# Substitutions in a minibinder against Neiella acyloxyacyl hydrolase

The target is an acyloxyacyl hydrolase from Neiella, and the sequence used here may be one domain of it. The binder is a 73-residue helical miniprotein.

Target sequence: MKVAKLLLAGLMALSTTAVASEVDSEAQQHRLGFGIGVWEAMEQMDIYYVQGAYEFAEYEPLWGIRPTVIGMVSEDGEYYAAGGWLKEFTISERWDWGFGNVVGYHSDTDHLGHHLEFYSRIFANYDIQEDAFLRLEFGHLSNASIGDRNPGTETLTLTYNWRI

Starting design: MTRSERRRSVFERLLRLFLRFVEENPDISPEEIAIGLIALLYLYYQMMSDDDGGGHRRRRRRRRRKKARRRRR

The predicted pose of the binder on its target:
Amino acid sequence: MKVAKLLLAGLMALSTTAVASEVDSEAQQHRLGFGIGVWEAMEQMDIYYVQGAYEFAEYEPLWGIRPTVIGMVSEDGEYYAAGGWLKEFTISERWDWGFGNVVGYHSDTDHLGHHLEFYSRIFANYDIQEDAFLRLEFGHLSNASIGDRNPGTETLTLTYNWRI
Amino acid sequence: MTRSERRRSVFERLLRLFLRFVEENPDISPEEIAIGLIALLYLYYQMMSDDDGGGHRRRRRRRRRKKARRRRR
């Protein structure tokens, strides 16, 4: 495992400044998301998958990150289940962006080289209703060279998310 | 054309979009700009450090459903 990934995550957390969102009712809401996307997004975009995710309320002691669980199932029956965090930033009244990292289990070592895979993502959210938003997400699955092979893959995903 | 060239091209587009976003939103703090750049660089580093996946792509394009069938045969 590369120390640089831990240092970068730490730097991102330390570089977060006070954003006027700590008293927002959205900060205390959870989200349930479902969507569709592709794996191999930088190639042929030829492996369709569905994503489900649950995002918890912002956890103030850690700079307002949201604990997160994600599940993915591809059309070929490959799956990924993981937990971790995300951090979001307000762009405007309707737009947010963010990034996150999760770690978890991937079912097919022939595809990705190891059962343990890290999923790193960057995304933009667009509010469509008071209690719902769309997300366009670009992500990367990697075993961080823990496996003998680390082929990796990129994702492009569109989700619909409900605030609860 | 190569995987690395595509990844570099996508990163350049993402970076340009981010910088345009910063330019159009003058209220963004320097800290938020730095975090966004670090997030983009982190993602780029991960994408560029992976192994070559060329053979896997060829198998996937040719036989999308074969992998599941192979496990059952």
């Amino acid at each position: 495992m590369k120390v640089a990934k831990l240092l970068l995550a730490g730097l991102m957390a330390l570089s977060t400044t006070a954003v006027a969102s700590e008293v927002d009712s959205e900060a205390q809401q959870h989200r349930l998301g479902f969507g569709i996307g592709v794996w191999e997004a930088m190639e042929q975009m030829d492996i369709y998958y569905v994503q489900g995710a649950y995002e918890f309320a912002e956890y103030e002691p850690l700079w307002g990150i949201r604990p997160t669980v994600i599940g993915m199932v591809s059309e070929d029956g490959e799956y990924y289940a993981a937990g971790g965090w995300l951090k979001e930033f307000t762009i405007s009244e309707r737009w947010d962006w963010g990034f996150g990292n999760v770690v978890g289990y991937h079912s097919d070592t022939d595809h990705l080289g190891h059962h343990l895979e890290f999923y790193s993502r960057i995304f933009a959210n667009y509010d469509i209703q008071e209690d719902a938003f769309l997300r366009l997400e670009f992500g990367h699955l990697s075993n961080a060279s823990i496996g003998d092979r680390n082929p990796g893959t990129e994702t492009l995903t569109l989700t619909y998310n409900w605030r609860i | 054309m190569t995987r690395s060239e595509r990844r570099r091209s996508v990163f350049e587009r993402l970076l340009r979009l981010f910088l345009r976003f910063v330019e159009e939103n003058p209220d963004i703090s320097p800290e938020e700009i730095a975090i966004g750049l670090i997030a983009l660089l982190y993602l780029y580093y991960q994408m560029m450090s992976d192994d070559d996946g060329g053979g896997h792509r060829r198998r996937r394009r040719r036989r999308r459903r074969k992998k599941a069938r192979r496990r059952r045969r």

The target site spans β-strands, including Phe89, Ile91, Trp97, Phe99, Phe138 and His140, neighbouring loops around Glu40, Asp76 and Asn150, and a helical segment carrying Asp110 and His111.

All structures and effects on binding are computed, not measured, and reflect how a structure prediction model judges the interface. Each trial alters the working design, meaning the best so far. At first this is the starting design, which the model cannot place reliably on the target.

## Trial 1: R7Y

R7Y, in the binder's first helix, has a neutral predicted effect. An aromatic ring replaces a positive charge, but neither version docks convincingly, so no contacts can be assigned. The working design is unchanged.

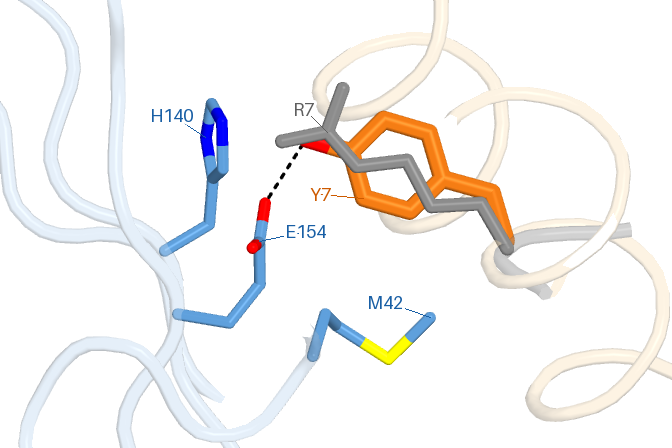
R7Y near target Met42, His140 and Glu154, with the old side chain in gray, the new one in orange and target residues in blue. These views use one predicted model apiece and draw its polar contacts as dashes; the text counts only contacts that most of the models share.

## Trial 2: R6H

With R6H, the binder is about as likely to bind as before, by the model. Histidine puts a shorter, mostly uncharged side chain on the first helix. The pose remains uncertain, and Arg6 stays.

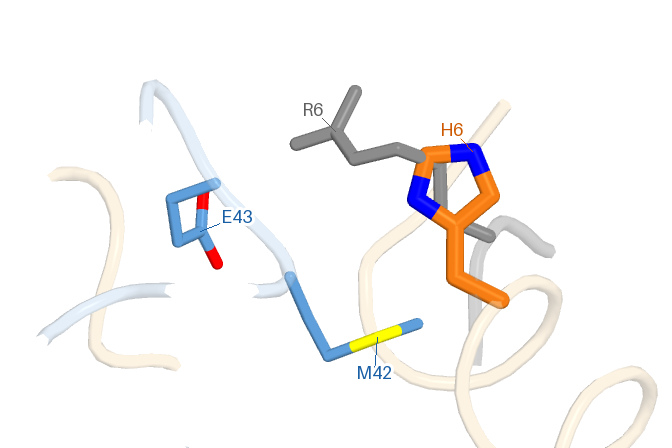
R6H beside target Met42 and Glu43.

## Trial 3: R65K

R65K makes no appreciable difference to predicted binding. This conservative swap preserves a positive charge in the arginine-rich third helix and leaves the placement unresolved. It is not kept.

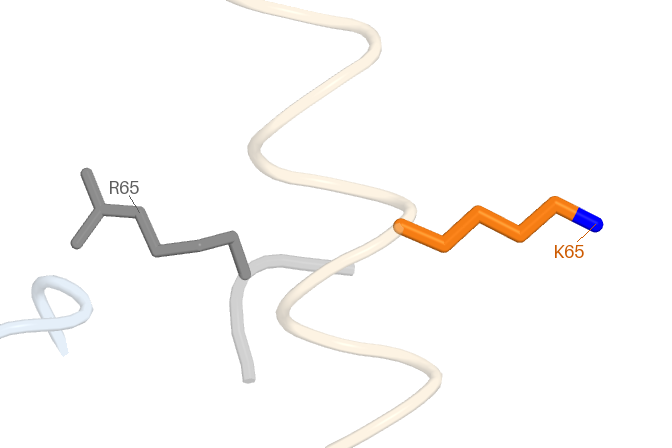
R65K, with the old binder laid onto the new pose and no target residue near enough to draw.

## Trial 4: Y42Q

The predicted effect of Y42Q is neutral. A polar amide replaces an aromatic ring in the largely hydrophobic second helix, with no dependable pose in either case. The binder retains Tyr42.

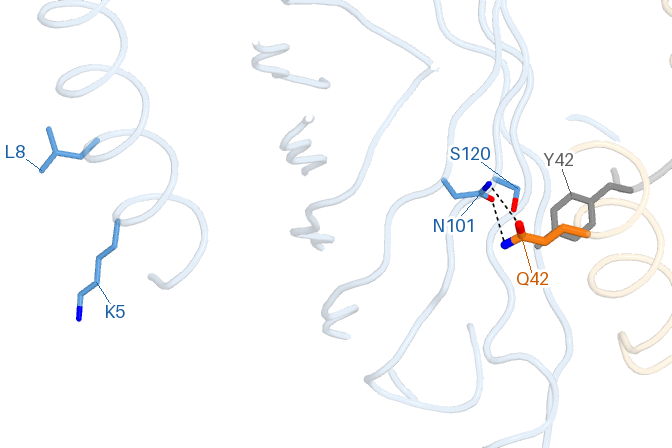
Y42Q with target Lys5, Leu8, Asn101 and Ser120.

## Trial 5: I38E

I38E leaves the modelled chance of binding about level. Putting a charge into the second helix's hydrophobic stretch could be costly, but there is no settled interface for it to disturb. Ile38 stays.

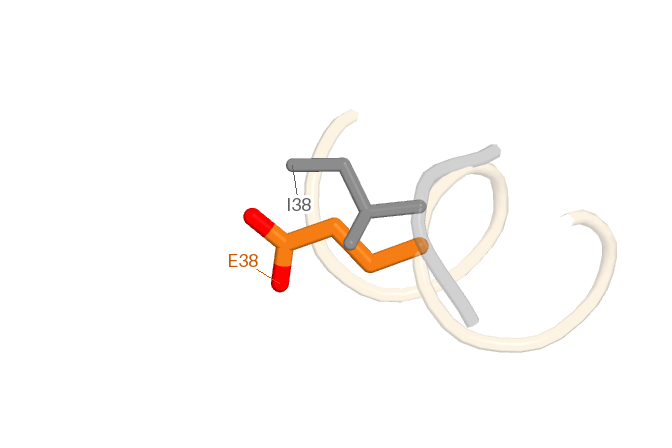
I38E, with the old binder laid onto the new pose and no target residue within drawing range.

## Trial 6: R3N

For R3N, the predicted effect is again neutral. Asparagine shortens the side chain and removes a charge at the start of the first helix. Docking is still ambiguous, and the substitution is dropped.

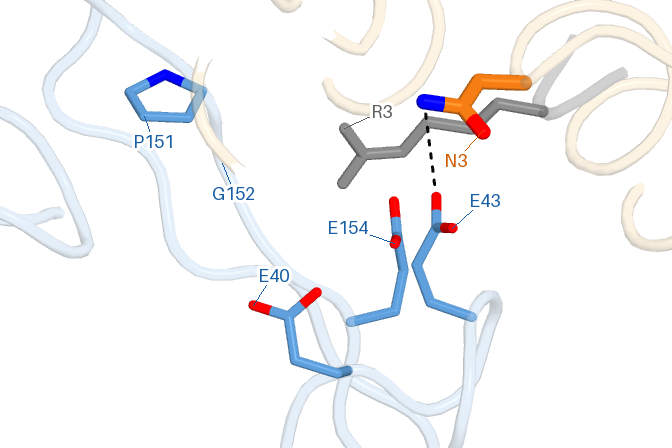
R3N near target Glu40, Glu43, Pro151 and Glu154.

## Trial 7: H56Q+R64H

H56Q+R64H is neither more nor less likely to bind, by the model. Both substitutions exchange one polar side chain for another in the third helix, and the pair yields no trustworthy pose. Neither is kept.

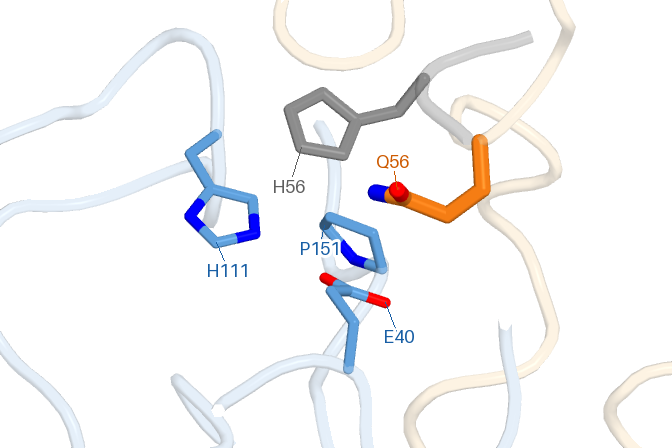
H56Q with target Glu40, His111 and Pro151.

## Trial 8: L43F+R70H

L43F+R70H has essentially no predicted effect. Phenylalanine adds bulk to the second helix, while histidine trims the charge of the C-terminal tail. The binder still has no clear place on the target, and both are set aside.

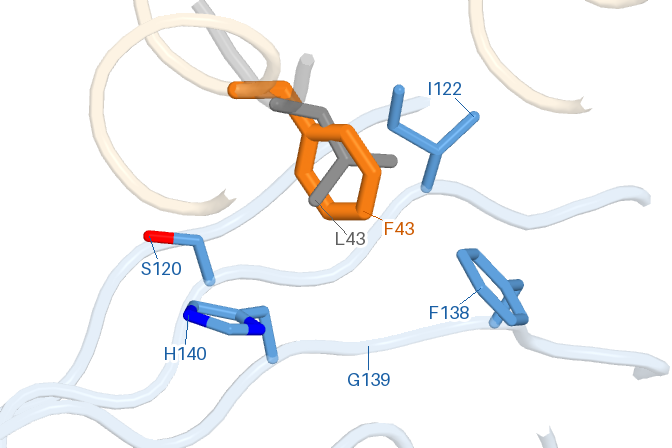
L43F among target Ser120, Ile122, Phe138 and His140.

## Trial 9: R3Y

R3Y comes out neutral for predicted binding. A large aromatic residue at binder position 3 does no more to settle the pose than the small amide did. Arg3 remains.

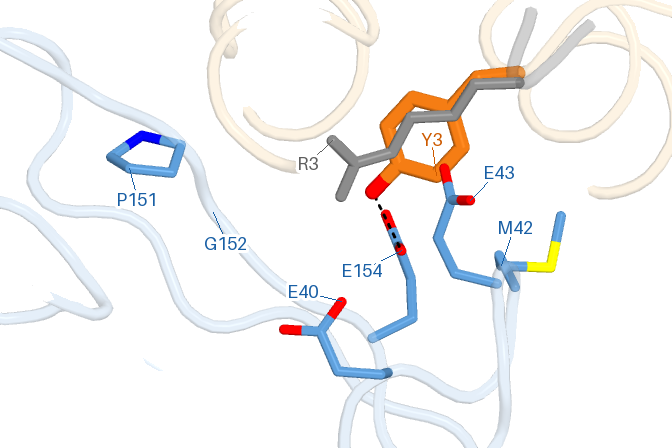
R3Y near target Glu40, Met42, Glu43 and Pro151.

## Trial 10: R60K

The model finds R60K about as likely to bind as the working design. Lysine keeps the charge at this third-helix position with fewer hydrogen-bond donors, and the pose stays undetermined. Arg60 is retained.

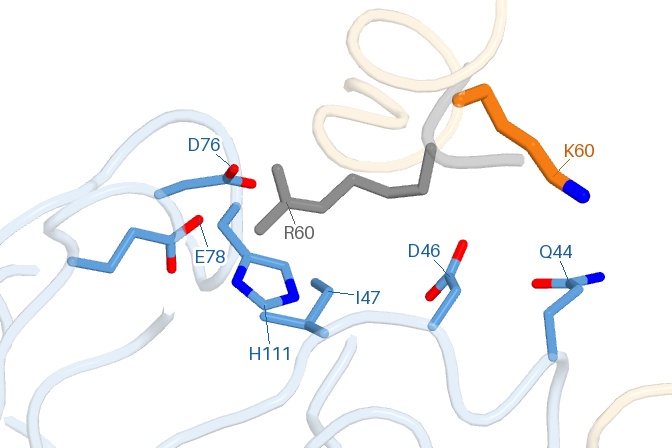
R60K with target Asp46, Ile47, Asp76 and Glu78.

## Trial 11: R57Y

The predicted effect of R57Y is positive. With arginine at this position in the third helix, the binder has no reliable pose. Tyr57 hydrogen-bonds to target Glu78 and rests against target Asp110 and His111.

Tyrosine combines a rigid, flat surface with a hydroxyl that can donate to a carboxylate. That pairing may anchor the helix on this polar patch better than a flexible arginine does. R57Y enters the working design.

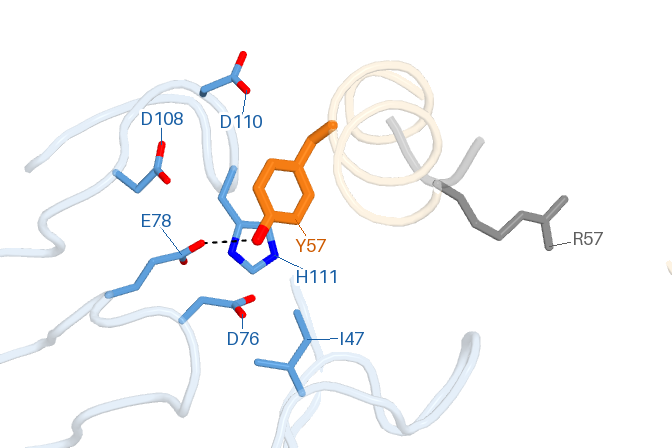
R57Y with target Ile47, Glu78, Asp110 and His111, the old binder laid onto the new pose.

## Trial 12: F21M

F21M makes the binder much more likely to bind, by the model. In the first helix, Phe21 lies against target Ile91 and Trp95. Met21 keeps Ile91 as a partner and meets Trp97 in place of Trp95. Further along the helix, binder Arg7 loses its contact with target Met42.

A flexible methionine may fit between these hydrophobic side chains more easily than a rigid ring, though so modest a change in contacts does not fully explain so large a gain. F21M is carried forward.

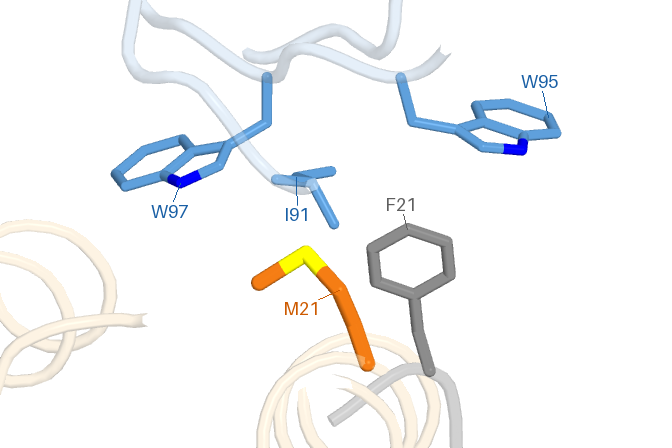
F21M beside target Ile91, Trp95 and Trp97.

## Trial 13: E32D+Y57D

E32D+Y57D has a strongly negative predicted effect. In the second helix, Asp32 lies against target Phe89 just as Glu32 does. Asp57, however, keeps none of the tyrosine's contacts with target Glu78, Asp110 and His111.

The pose shifts. Binder Gly53 loses a backbone hydrogen bond to target Arg149, Arg58 leaves target Glu43, and Arg60 loses its salt bridge to target Asp110. Binder Gln46 gains a backbone hydrogen bond to target His140.

Replacing a ring with a short carboxylate beside acidic target residues is the likelier cause, but the two substitutions are not tested separately. Both are discarded.

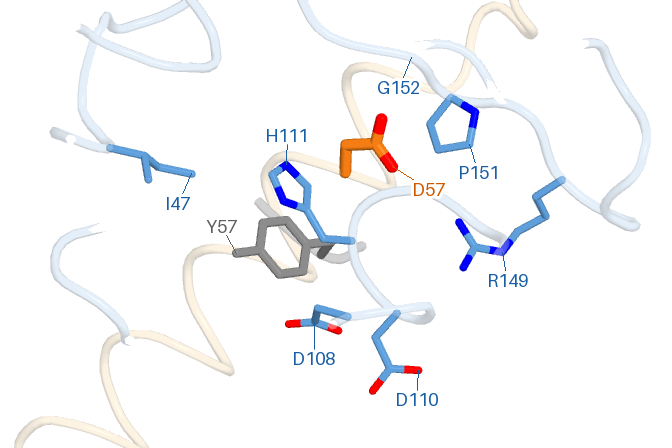
Y57D with target Ile47, Asp108, Asp110 and His111.

## Trial 14: D51N

D51N is neutral in its predicted effect. In the loop between the second and third helices, Asp51 and Asn51 both lie against target Asn150 and hydrogen-bond to its backbone, partly through their own backbone. These contacts apparently do not need the negative charge. The bond from binder Gln46 to target His140 appears again, without evident benefit. Asp51 stays.

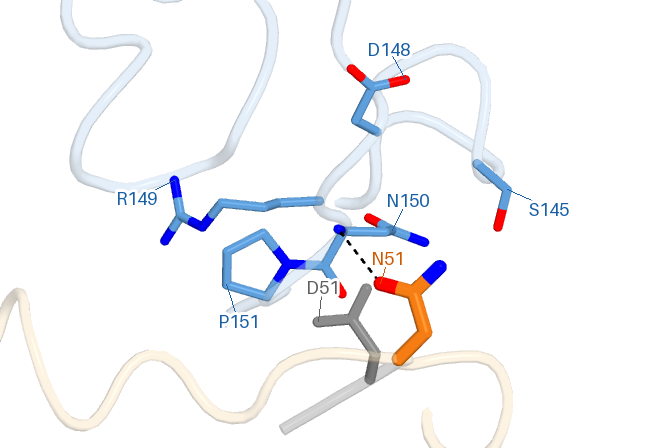
D51N near target Asp148, Arg149, Asn150 and Pro151.

## Trial 15: R59W

With R59W, the design is more likely to bind, by the model. Arg59, in the third helix, has no lasting contact with the target. Trp59 sits against target Ile47, Asp110 and His111, where its broad indole can plausibly cover both hydrophobic and polar surface.

The pose also moves. Binder Arg7 gains a hydrogen bond to the backbone of target Pro151. Binder Asp50 gains hydrogen bonds to target Ser142 and Asn150 and escapes the like charge of target Glu154, while Asp51 gives up part of its hold on Asn150. The gain may come from this rearrangement as well as from the ring. R59W joins the working design.

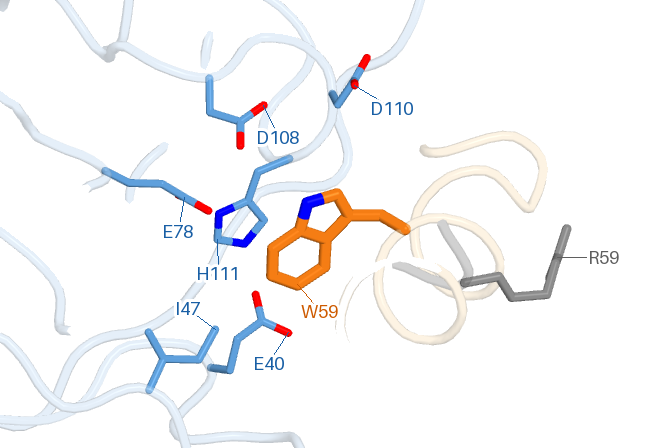
R59W with target Ile47, Glu78, Asp110 and His111, the old binder laid onto the new pose.

## Trial 16: R63E

For R63E, the predicted effect is negative. From the third helix, Arg63 forms salt bridges with target Asp46, Glu75 and Asp76, hydrogen-bonds to the Asp46 backbone, and lies against Ile47 and Asp76. Glu63 holds none of these contacts, as expected of a negative charge facing an acidic cluster.

The losses extend to the first helix, where Arg3 leaves target Glu43 and Gly152, and Arg6 leaves target Met42. Binder Asp50 also returns to the vicinity of target Glu154. New contacts from binder Gln46 to His140 and Asp51 to Arg149 do not compensate. Arg63 is retained.

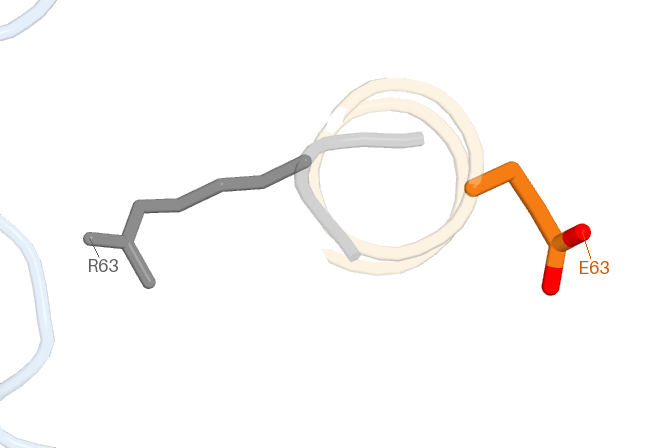
R63E, with the old binder laid onto the new pose and no target residue close enough to show.

## Trial 17: D50E+D52R

D50E+D52R leaves the predicted likelihood of binding roughly where it is. In the connecting loop, Asp50 hydrogen-bonds to target His140, Ser142 and Asn150, whereas the longer Glu50 only grazes Asn150 and Pro151. Asp52 lies against target Pro151, but Arg52 finds no regular partner.

Binder Asp51 takes up contact with Pro151, and Gln46 bonds to His140. Either these gains offset the losses or the lost contacts contribute little. Neither substitution is kept.

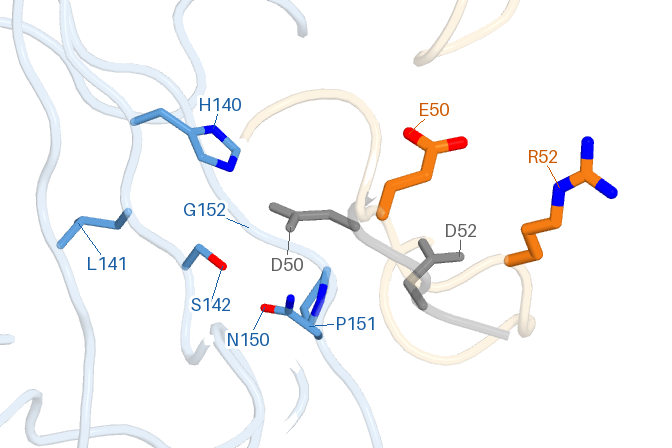
D50E+D52R with target His140, Ser142, Asn150 and Pro151.

## Trial 18: D50S+R71P

D50S+R71P has a positive predicted effect. Ser50 retains the aspartate's hydrogen bond to target His140 and still lies against Asn150, but the hydrogen bonds to Ser142 and Asn150 are gone. In the tail, neither Arg71 nor Pro71 engages the target consistently. The backbone bond from binder Gln46 to His140 returns, but it also accompanies neutral and negative outcomes, so it explains little.

A small, uncharged hydroxyl may suit a position that can approach target Glu154. Without a single substitution for comparison, however, the credit belongs to the pair. Both are carried forward.

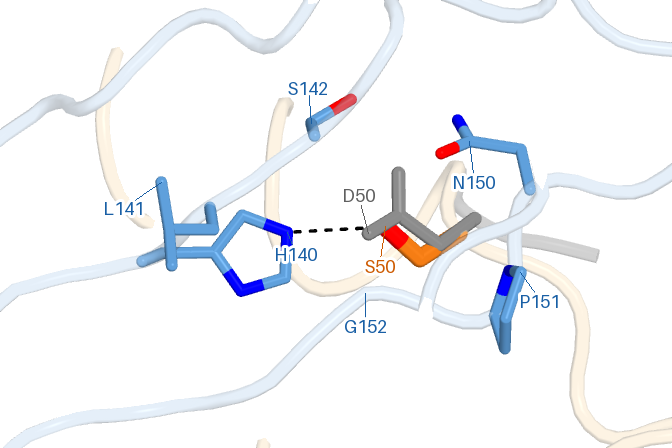
D50S with target His140, Ser142, Asn150 and Pro151.

## Trial 19: W59H

W59H leaves the binder far less likely to bind, by the model. Trp59 covers target Ile47, Asp110 and His111, while His59 makes no persistent contact.

The pose shifts, separating binder His56 from target Glu40 and Glu43 and breaking the salt bridge from binder Arg60 to Glu40. Binder Tyr57 moves onto Ile47 and bonds to Glu78, and Arg3 pairs with Glu40, but these do not rescue the design. Since neither arginine nor histidine holds this patch from position 59, tryptophan's large, hydrophobic ring system is probably what matters. Trp59 stays.

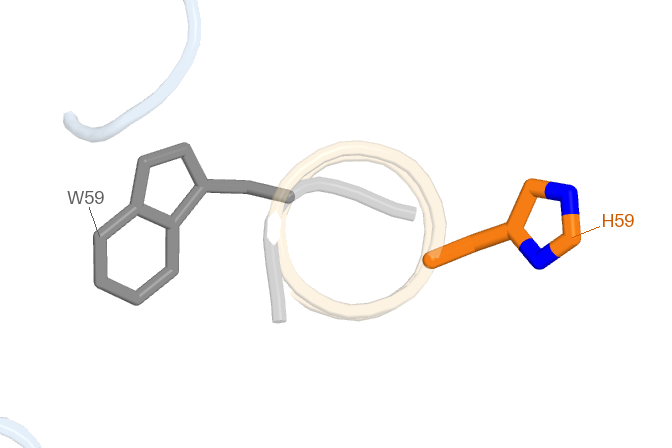
W59H, with the old binder laid onto the new pose and no target residue near enough to appear.

## The best design

The overall best comes from trial 18 and carries F21M+D50S+R57Y+R59W+R71P. It has a confidently modelled interface and is predicted to be far more likely to bind than the starting design.

Final design: MTRSERRRSVFERLLRLFLRMVEENPDISPEEIAIGLIALLYLYYQMMSSDDGGGHYRWRRRRRRKKARRPRR

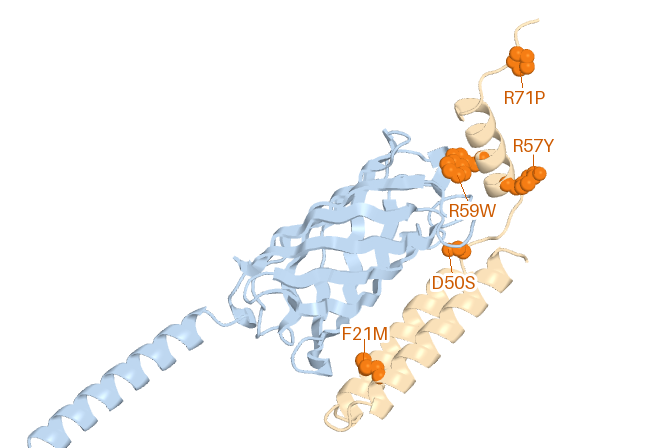
The final complex, with the target in pale blue, the binder in pale orange and side chains that differ from the start as orange spheres.

## What this target wants from a binder

The predictions favor hydrophobic side chains over the target's strands. Binder Met21 meets Ile91 and Trp97, and methionine does much better there than phenylalanine. Around it, binder Phe18 covers Trp97, Ile35 and Ala39 meet Phe99, Leu40 meets Ile122, and Val10, Leu14, Leu43 and Met47 gather on Phe138. These supporting roles are read from the final model, without trials that establish them.

On the patch formed by target Ile47, Asp110 and His111, the predictions favor a large aromatic residue, best supplied by binder Trp59. Tyr57 first establishes a pose there, although it has no steady contact in the final complex.

The acidic loops are predicted to favor positive charge. The clearest case is binder Arg63, against target Asp46, Glu75 and Asp76. Binder Arg60 also pairs with Glu40 and Asp46, Arg3 and Arg6 with Glu43, and Arg7 with Glu154. Substitutions at those positions were tried only before a pose emerged, so their neutral outcomes do not show that the arginines are dispensable.

In the connecting loop, a small polar residue at binder position 50 fits beside target His140, though serine's advantage is seen only together with Pro71. Position 51 accepts aspartate or asparagine against target Asn150.

The predictions argue against reversing the charge at binder position 63, against shrinking the ring at 59 and, less certainly, against an acidic residue at 57.